Nanobody design against ribosomal protein eL33

The target is eL33, a protein of the large ribosomal subunit, from a Candidatus Bathyarchaeota archaeon. The sequence used may be just one domain of it.

Target sequence: MRQTSNPSLDEAELKKMKVSELRRLAEELGIESPSKKLKAQLITDILQKQKPPEELVKKRVEPKIEKIVGTILNFKTGMHRQEHHHILIGLPNVDNAESASRYIGRRAVWTSKTGKRIVGRIISVHGRNGTLLGRFRRGLPGQALGSNVEIL

Starting nanobody: QVQLVETGGGLVQAGGSLRLSCAASGNTFGIQLMGWYRQAPGKQRELVAAINIDGETGYADSVQGRFTISRDNAKNAVYLQMNSLTPEDTAVYFCNAVQMKSGPGYGIKHYWGQGTQVTVSS

Here is the predicted structure of the unmutated complex.
Amino acid sequence: MRQTSNPSLDEAELKKMKVSELRRLAEELGIESPSKKLKAQLITDILQKQKPPEELVKKRVEPKIEKIVGTILNFKTGMHRQEHHHILIGLPNVDNAESASRYIGRRAVWTSKTGKRIVGRIISVHGRNGTLLGRFRRGLPGQALGSNVEIL
Amino acid sequence: QVQLVETGGGLVQAGGSLRLSCAASGNTFGIQLMGWYRQAPGKQRELVAAINIDGETGYADSVQGRFTISRDNAKNAVYLQMNSLTPEDTAVYFCNAVQMKSGPGYGIKHYWGQGTQVTVSS
């Protein structure tokens, strides 16, 4: 859980400020090289400096929504398409068809280097070694091979 | 388990070429994919190129058309031919292998080499 206490400014308030005001605030907080940072980076850095360090935050037991990070291993090529809508995914600690089947129906999200997201779903198990088959709403580019994919 | 050794890095002038090599040894059964990542100072490690056991390849947009990944299955090796290098390609290049194994606690495993420096001067 994130908790920000006043007198700190929240993200909405920081977004309303001019870059020059953000740089002055960053200097007061001891943030390095504020004159060389973009507005969005200044806001991120200021928000981080205003919250307590994570090691000082009181522990709180909460339910965690666990995401799992897999690796795109292959494009299912039986369809011979230029766009790669069907993707073979490997997960850590998922090593057989039974354990893999628990993931059928879950969302899969691929995020590009620029932050664009392509969403798909796990539709079946592939083979006996825990590989998953995902179908994405839009075809993944070839650069997705070997990259991370989040299973939600 | 799996050991990866990179070679071929060095200093090169802009416009030049280098060829990186990576050999996998140890328990290599089940490797599904190998590739190259790079990390410039102050930046996150990024995927550059990958090749899987079926010979399919993928490239980052920034290197498409200039870099070519290839493999030699008999030697468990992958290569990265880097042409038309620019100073923006300067980074430590890491070989990566993704292994899929059955058994408790397995599934996919990532292995990494120690990295090889590539420096492109203007």
């Amino acid at each position: 859980m994130r908790q920000t206490s006043n007198p700190s400014l929240d993200e909405a308030e920081l977004k309303k400020m001019k870059v020059s005001e953000l740089r002055r605030l960053a200097e007061e907080l001891g943030i390095e090289s504020p004159s060389k940072k973009l507005k969005a980076q200044l806001i991120t850095d200021i928000l981080q400096k205003q919250k307590p360090p994570e090691e000082l935050v009181k522990k709180r037991v909460e339910p965690k929504i666990e995401k799992i990070v897999g690796t795109i291993l292959n494009f299912k090529t039986g369809m011979h398409r230029q766009e790669h809508h069907h993707i073979l995914i490997g997960l850590p600690n998922v090593d057989n068809a039974e354990s893999a089947s628990r993931y059928i129906g879950r969302r899969a999200v691929w995020t590009s280097k620029t932050g664009k997201r392509i969403v798909g779903r796990i539709i079946s198990v592939h083979g006996r070694n825990g590989t998953l088959l995902g179908r994405f709403r839009r075809g993944l580019p070839g650069q997705a091979l070997g990259s991370n994919v989040e299973i939600l | 388990q799996v050991q990866l050794v990179e070679t071929g890095g060095g200093l090169v002038q802009a416009g030049g070429s280098l060829r990186l090599s990576c050999a996998a040894s140890g328990n290599t059964f089940g490797i599904q994919l190998m590739g190259w990542y790079r990390q410039a100072p102050g930046k996150q490690r990024e995927l550059v190129a990958a090749i899987n056991i079926d010979g399919e390849t993928g490239y980052a947009d920034s290197v498409q058309g200039r870099f070519t990944i290839s493999r030699d299955n008999a030697k468990n090796a992958v290569y990265l031919q880097m042409n038309s290098l620019t100073p923006e390609d300067t980074a430590v290049y890491f070989c990566n292998a993704v292994q899929m194994k059955s058994g408790p606690g397995y599934g996919i495993k990532h292995y990494w080499g120690q990295g090889t420096q590539v420096t492109v001067s203007s």

The site spans the target's strand residues Gly70 to Phe75, Gly90, Leu91, Gly146 and Ser147, helical Gly142 and Gln143, and loop residues including Pro92 to Asn96, Lys113, Arg128, Asn129 and Leu145. Numbering runs sequentially along each chain, without an antibody scheme. All structures and outcomes here are computed, and none is measured. Each mutant is built on, and compared with, the best design so far, called the current lead.

The first mutant changes threonine 57 to glycine in CDR2 and serine 102 to leucine in CDR3. The threonine grazes the target's Gly142 and Leu145, and the serine its Asp95 and Asn129. This is a much poorer predicted binder, with no reliable pose. Glycine may loosen CDR2, or leucine may suit its polar surroundings badly.

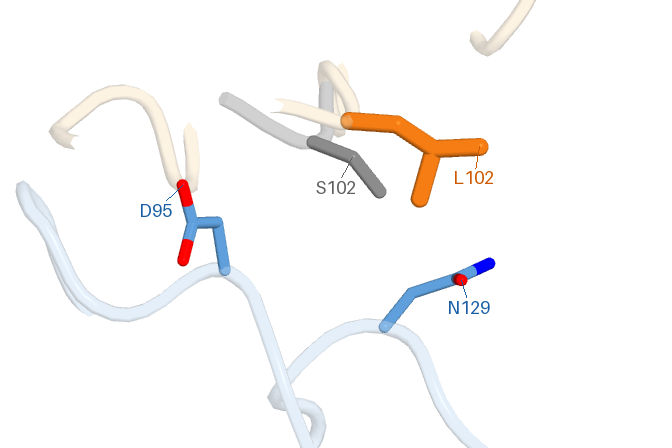
Serine 102 to leucine near target Asp95 and Asn129, with the old side chain gray, the new one orange and target residues blue. Dashes in these pictures mark polar contacts in a single prediction; the discussion ignores those that don't recur across predictions.

Next come tyrosine 59 to aspartate in CDR2 and lysine 101 to arginine in CDR3. The tyrosine lightly touches target Gly142 and Gln143, and the lysine Asp95. The result is a poorer predicted binder. Aspartate still brushes Gln143 and arginine Asp95, so contacts explain little. Losing the aromatic ring seems a likelier cost than exchanging positive side chains.

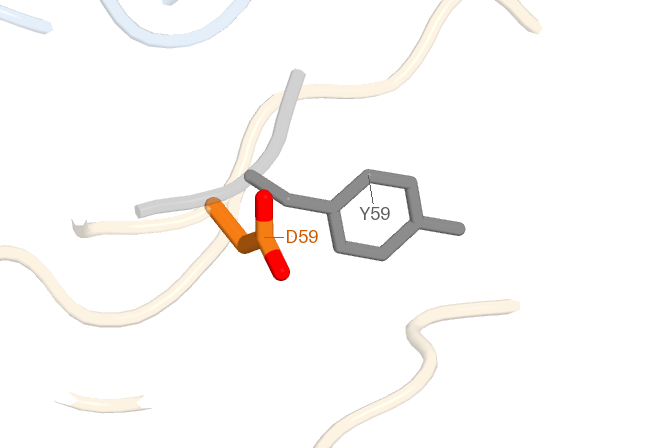
Tyrosine 59 to aspartate, with no target residue near enough to draw.

Leucine 33 to proline, in CDR1, is paired with serine 102 to alanine. The leucine rests against target Leu73, Leu145 and Gly146, while the serine skims Asp95 and Asn129. The pair makes a much poorer predicted binder that finds no convincing placement. Proline probably cannot fill this hydrophobic patch and may distort the backbone, though alanine could contribute.

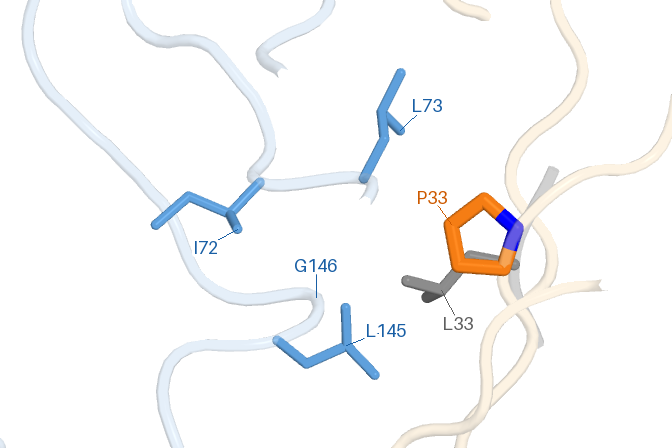
Leucine 33 to proline, with target Ile72, Leu73, Leu145 and Gly146.

Within CDR3, a mutant changes glycine 107 to asparagine and isoleucine 108 to aspartate. The glycine lies lightly along target Leu91 and Asn93 to Asp95. The isoleucine packs against Thr71 and Gly90 to Pro92, and forms a backbone hydrogen bond with Leu91. It is a far poorer predicted binder, and its pose is uncertain. Burying a charge there is probably costly, and asparagine may crowd the loop.

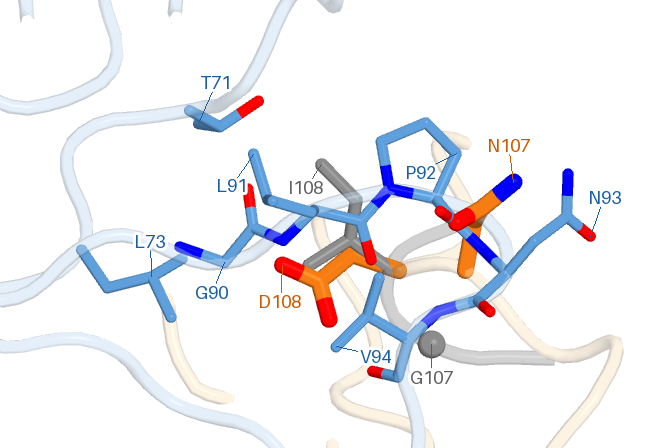
Isoleucine 108 to aspartate and glycine 107 to asparagine, with target Thr71, Leu73 and Gly90 to Val94.

Aspartate 54 to arginine, in CDR2, comes with serine 102 to arginine. The aspartate hydrogen-bonds to target Asn74, and the serine has only its faint contact with Asp95 and Asn129. This mutant is a better predicted binder and becomes the current lead, carrying both changes forward. Arg54 only grazes target Asn74 and Phe75, and Arg102 sits near the like-charged target Arg128. The nanobody's Glu56 loses its bond to the Phe75 backbone, while its Tyr106 gains a backbone bond with Val94. That pairing may help, but the contacts do not clearly account for the gain.

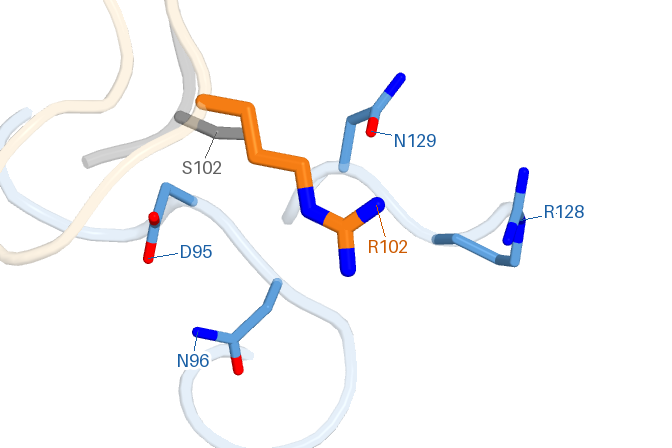
Serine 102 to arginine, with target Asp95, Asn96, Arg128 and Asn129.

The following mutant changes isoleucine 51 to valine in CDR2 and arginine 102 to glutamate. The isoleucine has no steady target contact, and the arginine neighbors target Arg128. A poorer predicted binder results. Valine brushes Leu145 and glutamate packs against Asn129, but the backbone bonds from nanobody Gly103 to Asp95 and from Tyr106 to Val94 disappear. Repulsion from target Asp95 may outweigh any attraction to Arg128, although the valine is not ruled out.

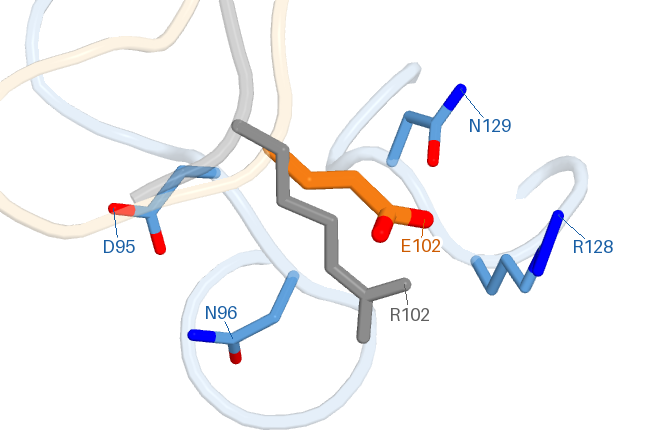
Arginine 102 to glutamate, with target Asp95, Asn96, Arg128 and Asn129.

Tyrosine 59 to arginine is tried with glycine 107 to proline. The tyrosine skims target Gln143, and the glycine Leu91 and Asn93 to Asp95. This is a much poorer predicted binder, with no dependable pose. Proline may forbid the shape CDR3 needs, though the lost tyrosine could also matter.

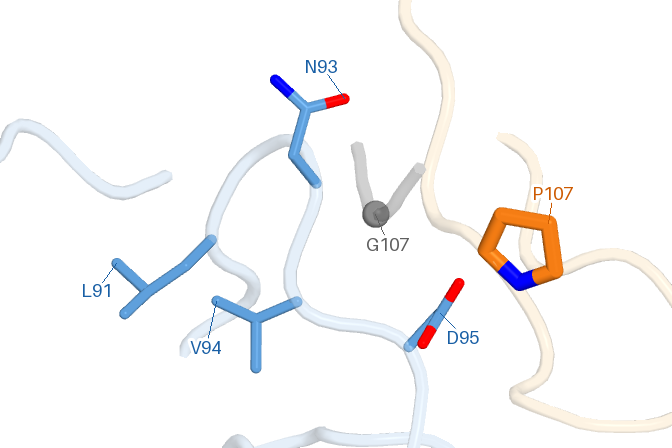
Glycine 107 to proline, with target Leu91, Asn93, Val94 and Asp95.

Another mutant combines arginine 102 to tryptophan with isoleucine 108 to threonine. The arginine lies near target Arg128, while the isoleucine packs against Gly90 and Leu91 and bonds to the latter's backbone. Together they give a far poorer predicted binder that cannot be placed with confidence. Threonine keeps the branching but offers less hydrophobic surface, and tryptophan may fit poorly among polar neighbors.

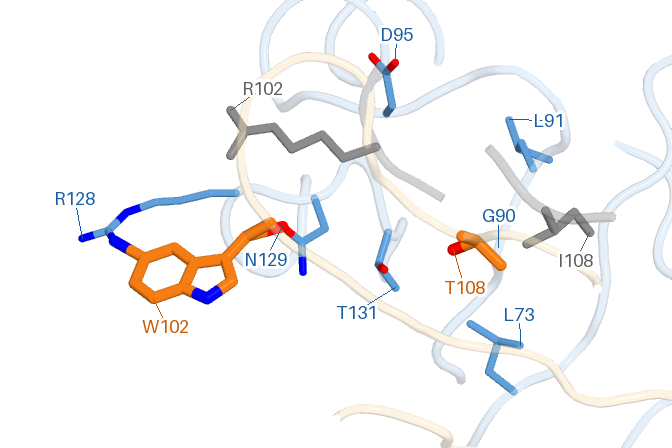
Isoleucine 108 to threonine and arginine 102 to tryptophan, with target residues including Gly90, Leu91, Asp95 and Arg128.

Asparagine 52 to histidine in CDR2 accompanies glycine 103 to leucine in CDR3. The asparagine hydrogen-bonds to target Asn74 and the Leu73 backbone, and the glycine's backbone bonds to Asp95. The mutant is a comparable predicted binder, and the current lead stays. Histidine bonds to and packs against Asn74, as nanobody Glu56 now does too. These gains may offset the lost bonds to Leu73, Val94 and Asp95, and nanobody Leu33's lost packing with Gly146.

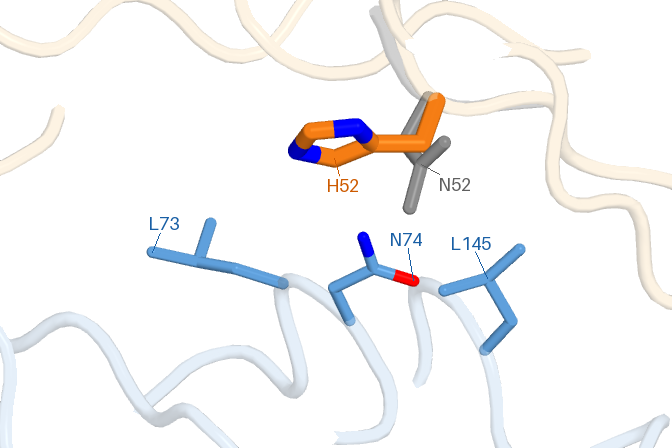
Asparagine 52 to histidine, with target Leu73, Asn74 and Leu145.

In CDR2, glycine 58 to glutamate joins tyrosine 59 to arginine. The glycine grazes target Gly142, Gln143 and Leu145, and the tyrosine Gln143. The outcome is a much poorer predicted binder without a trustworthy pose. There may be little room for a side chain at 58, but Arg59 has already appeared in an unfavorable pair.

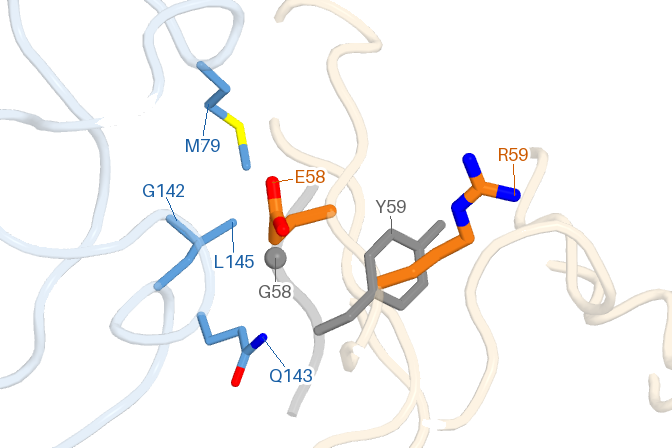
Glycine 58 to glutamate and tyrosine 59 to arginine, with target Met79, Gly142, Gln143 and Leu145.

Also in CDR2, alanine 50 to glutamine is paired with glutamate 56 to glutamine. The alanine packs against target Leu145, and the glutamate brushes Asn74, Phe75, Gly78 and Leu145. This mutant is a poorer predicted binder. Gln56 packs against target Phe75 and bonds to its backbone. Gln50 reaches Leu145 and Gly146, while the nanobody's Leu33 loses Gly146 and its Leu47 loses Ser147. The larger residue at 50 may be displacing those leucines.

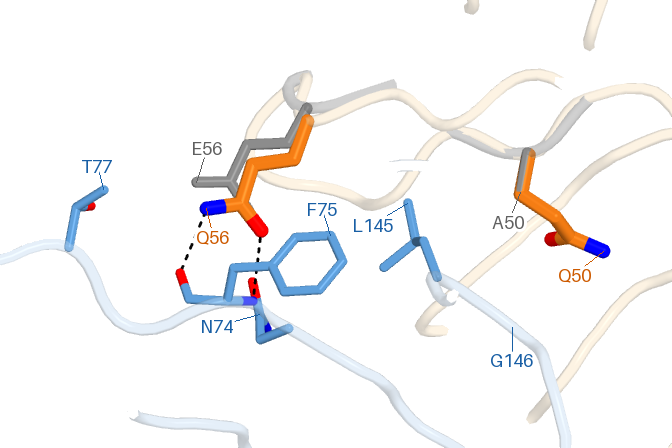
Glutamate 56 to glutamine and alanine 50 to glutamine, with target Asn74, Phe75, Thr77, Leu145 and Gly146.

The next changes are glycine 103 to asparagine and glycine 107 to aspartate. The former glycine bonds to target Asp95, and the latter skims Leu91 and Asn93 to Asp95. They yield a far poorer predicted binder whose placement is unresolved. Since 103 accepted leucine, suspicion falls on 107, where aspartate adds bulk and negative charge near Asp95.

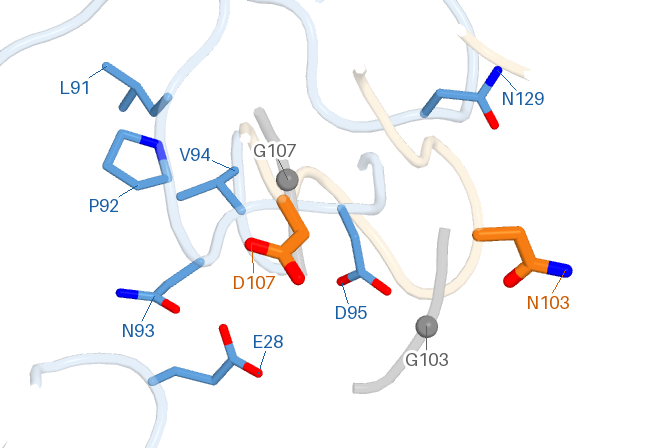
Glycine 107 to aspartate and glycine 103 to asparagine, with target residues including Leu91 to Asp95 and Asn129.

Glycine 58 to asparagine is combined with glycine 103 to alanine. These glycines respectively graze target Gly142, Gln143 and Leu145, and bond to Asp95. This is a much poorer predicted binder. Asn58 packs against the same neighbors and bonds to the Gln143 and Leu145 backbones, while Ala103 merely brushes Asp95. In the nanobody framework, Glu46 loses its salt bridge to Lys113, and Leu47 its packing against Gly146 and Ser147. The new side chain at 58 may wedge the framework away.

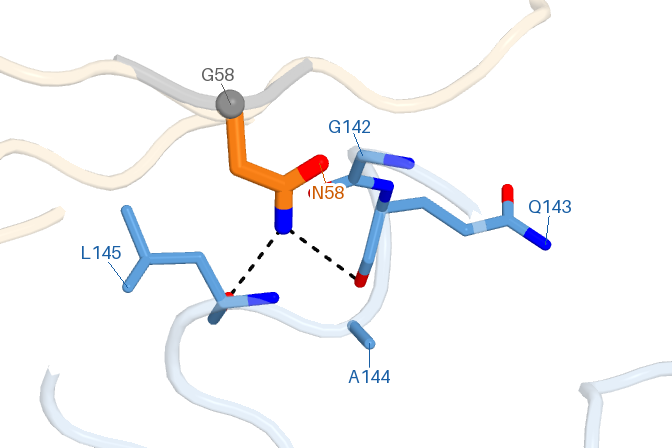
Glycine 58 to asparagine, with target Gly142, Gln143, Ala144 and Leu145.

Glutamate 56 to glutamine now appears with lysine 101 to arginine. The glutamate lightly touches target Asn74, Phe75, Gly78 and Leu145, and the lysine Asp95. The mutant is a better predicted binder and becomes the current lead, with both changes kept. Gln56 again packs against target Phe75 and bonds to its backbone, while Arg101 still only grazes Asp95. The nanobody's Gln32 gains packing with Leu73, and its Ile108 with Gly70. The neutral amide, able to donate hydrogen bonds, plausibly helps, though neither change is tested alone. Their earlier setbacks may stem from their partners, Gln50 and Asp59.

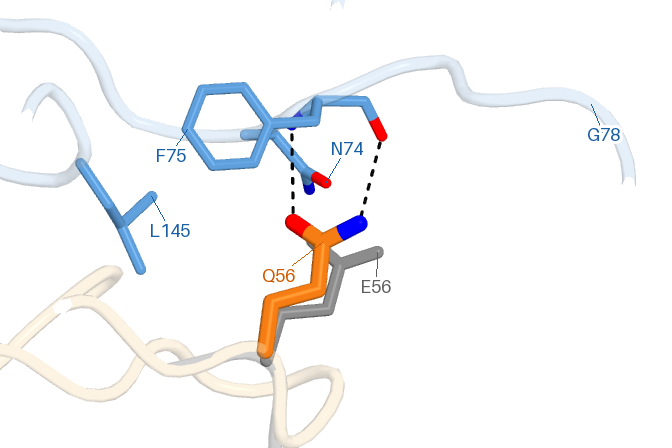
Glutamate 56 to glutamine, with target Asn74, Phe75, Gly78 and Leu145.

Tyrosine 59 to leucine is then paired with glycine 107 to serine. The tyrosine skims target Gly142 and Gln143, and the glycine Leu91 and Asn93 to Asp95. The pair gives a poorer predicted binder. Leucine brushes Gln143 and serine packs against Pro92. Nanobody Asp61 gains a bond to Gln143 and Tyr106 packs against Asn129, but its Gln32 and Leu33 both lose Leu73, and Leu33 also loses Gly146. A small shift may be pulling CDR1 off its patch.

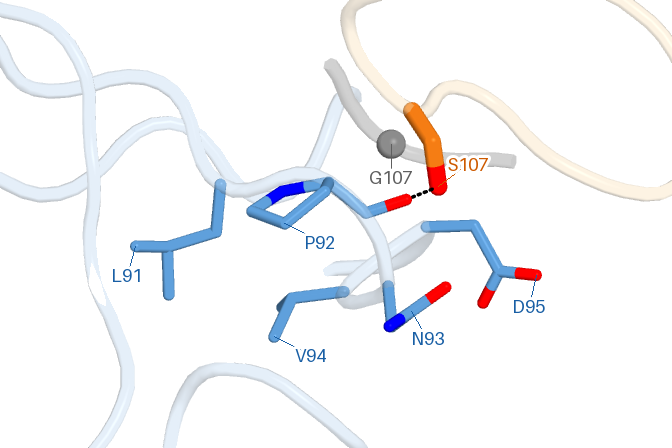
Glycine 107 to serine, with target Leu91, Pro92, Asn93, Val94 and Asp95.

Glutamine 56 to asparagine comes with histidine 110 to glutamine in CDR3. The old glutamine bonds to and packs against target Phe75, and the histidine does likewise with Thr71. This mutant is a far poorer predicted binder. Asn56 instead bonds to target Asn74 and packs against Met79. Gln110 keeps the bond to Thr71 without the packing, and nanobody Gln32 loses Leu73. Both the longer reach at 56 and the ring at 110 may matter.

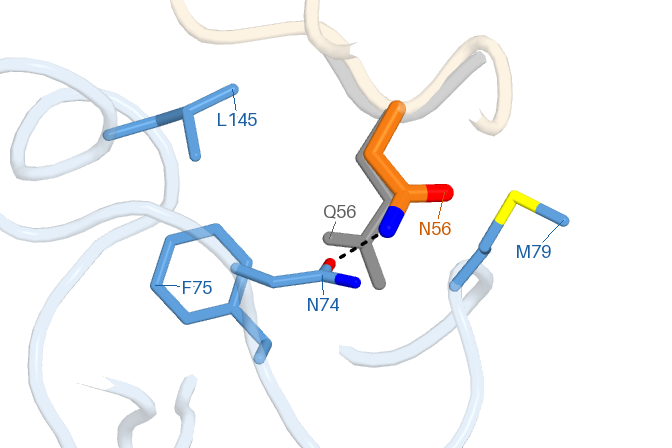
Glutamine 56 to asparagine, with target Asn74, Phe75, Met79 and Leu145.

The best design overall carries aspartate 54 to arginine, glutamate 56 to glutamine, lysine 101 to arginine and serine 102 to arginine. It is a far better predicted binder than the start, with a confidently modelled interface.

Final nanobody: QVQLVETGGGLVQAGGSLRLSCAASGNTFGIQLMGWYRQAPGKQRELVAAINIRGQTGYADSVQGRFTISRDNAKNAVYLQMNSLTPEDTAVYFCNAVQMRRGPGYGIKHYWGQGTQVTVSS

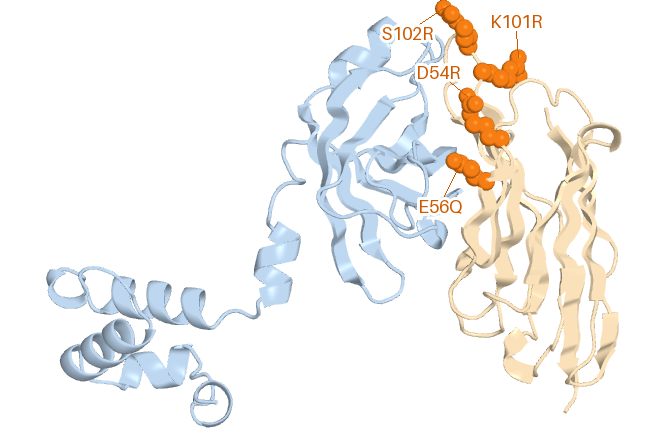
The final complex, with the target pale blue, the nanobody pale orange and the changed side chains as orange spheres.

Because changes come in pairs, single-position preferences remain inferences. The predictions favor hydrophobic packing by nanobody Leu33 over target Leu73, Leu145 and Gly146, and by Ile108 against Thr71 and Gly90 to Pro92. They favor CDR3 backbone bonds to target Leu91, Asn93 and Val94, histidine at 110 against Thr71, and glutamine at 56 against Phe75. Arginines at 54, 101 and 102 accompany the gains, for unclear reasons. In the framework, Glu46 pairs with target Lys113, and Leu47 covers Gly146 and Ser147.

The predictions also favor keeping nanobody Ala50, Gly58 and Gly107 small and retaining Tyr59, whereas 52 and 103 allow some variation. They argue against proline at 33, polar residues at 108, acidic or bulky hydrophobic residues at 102, and new contacts that come at the expense of the leucines' packing.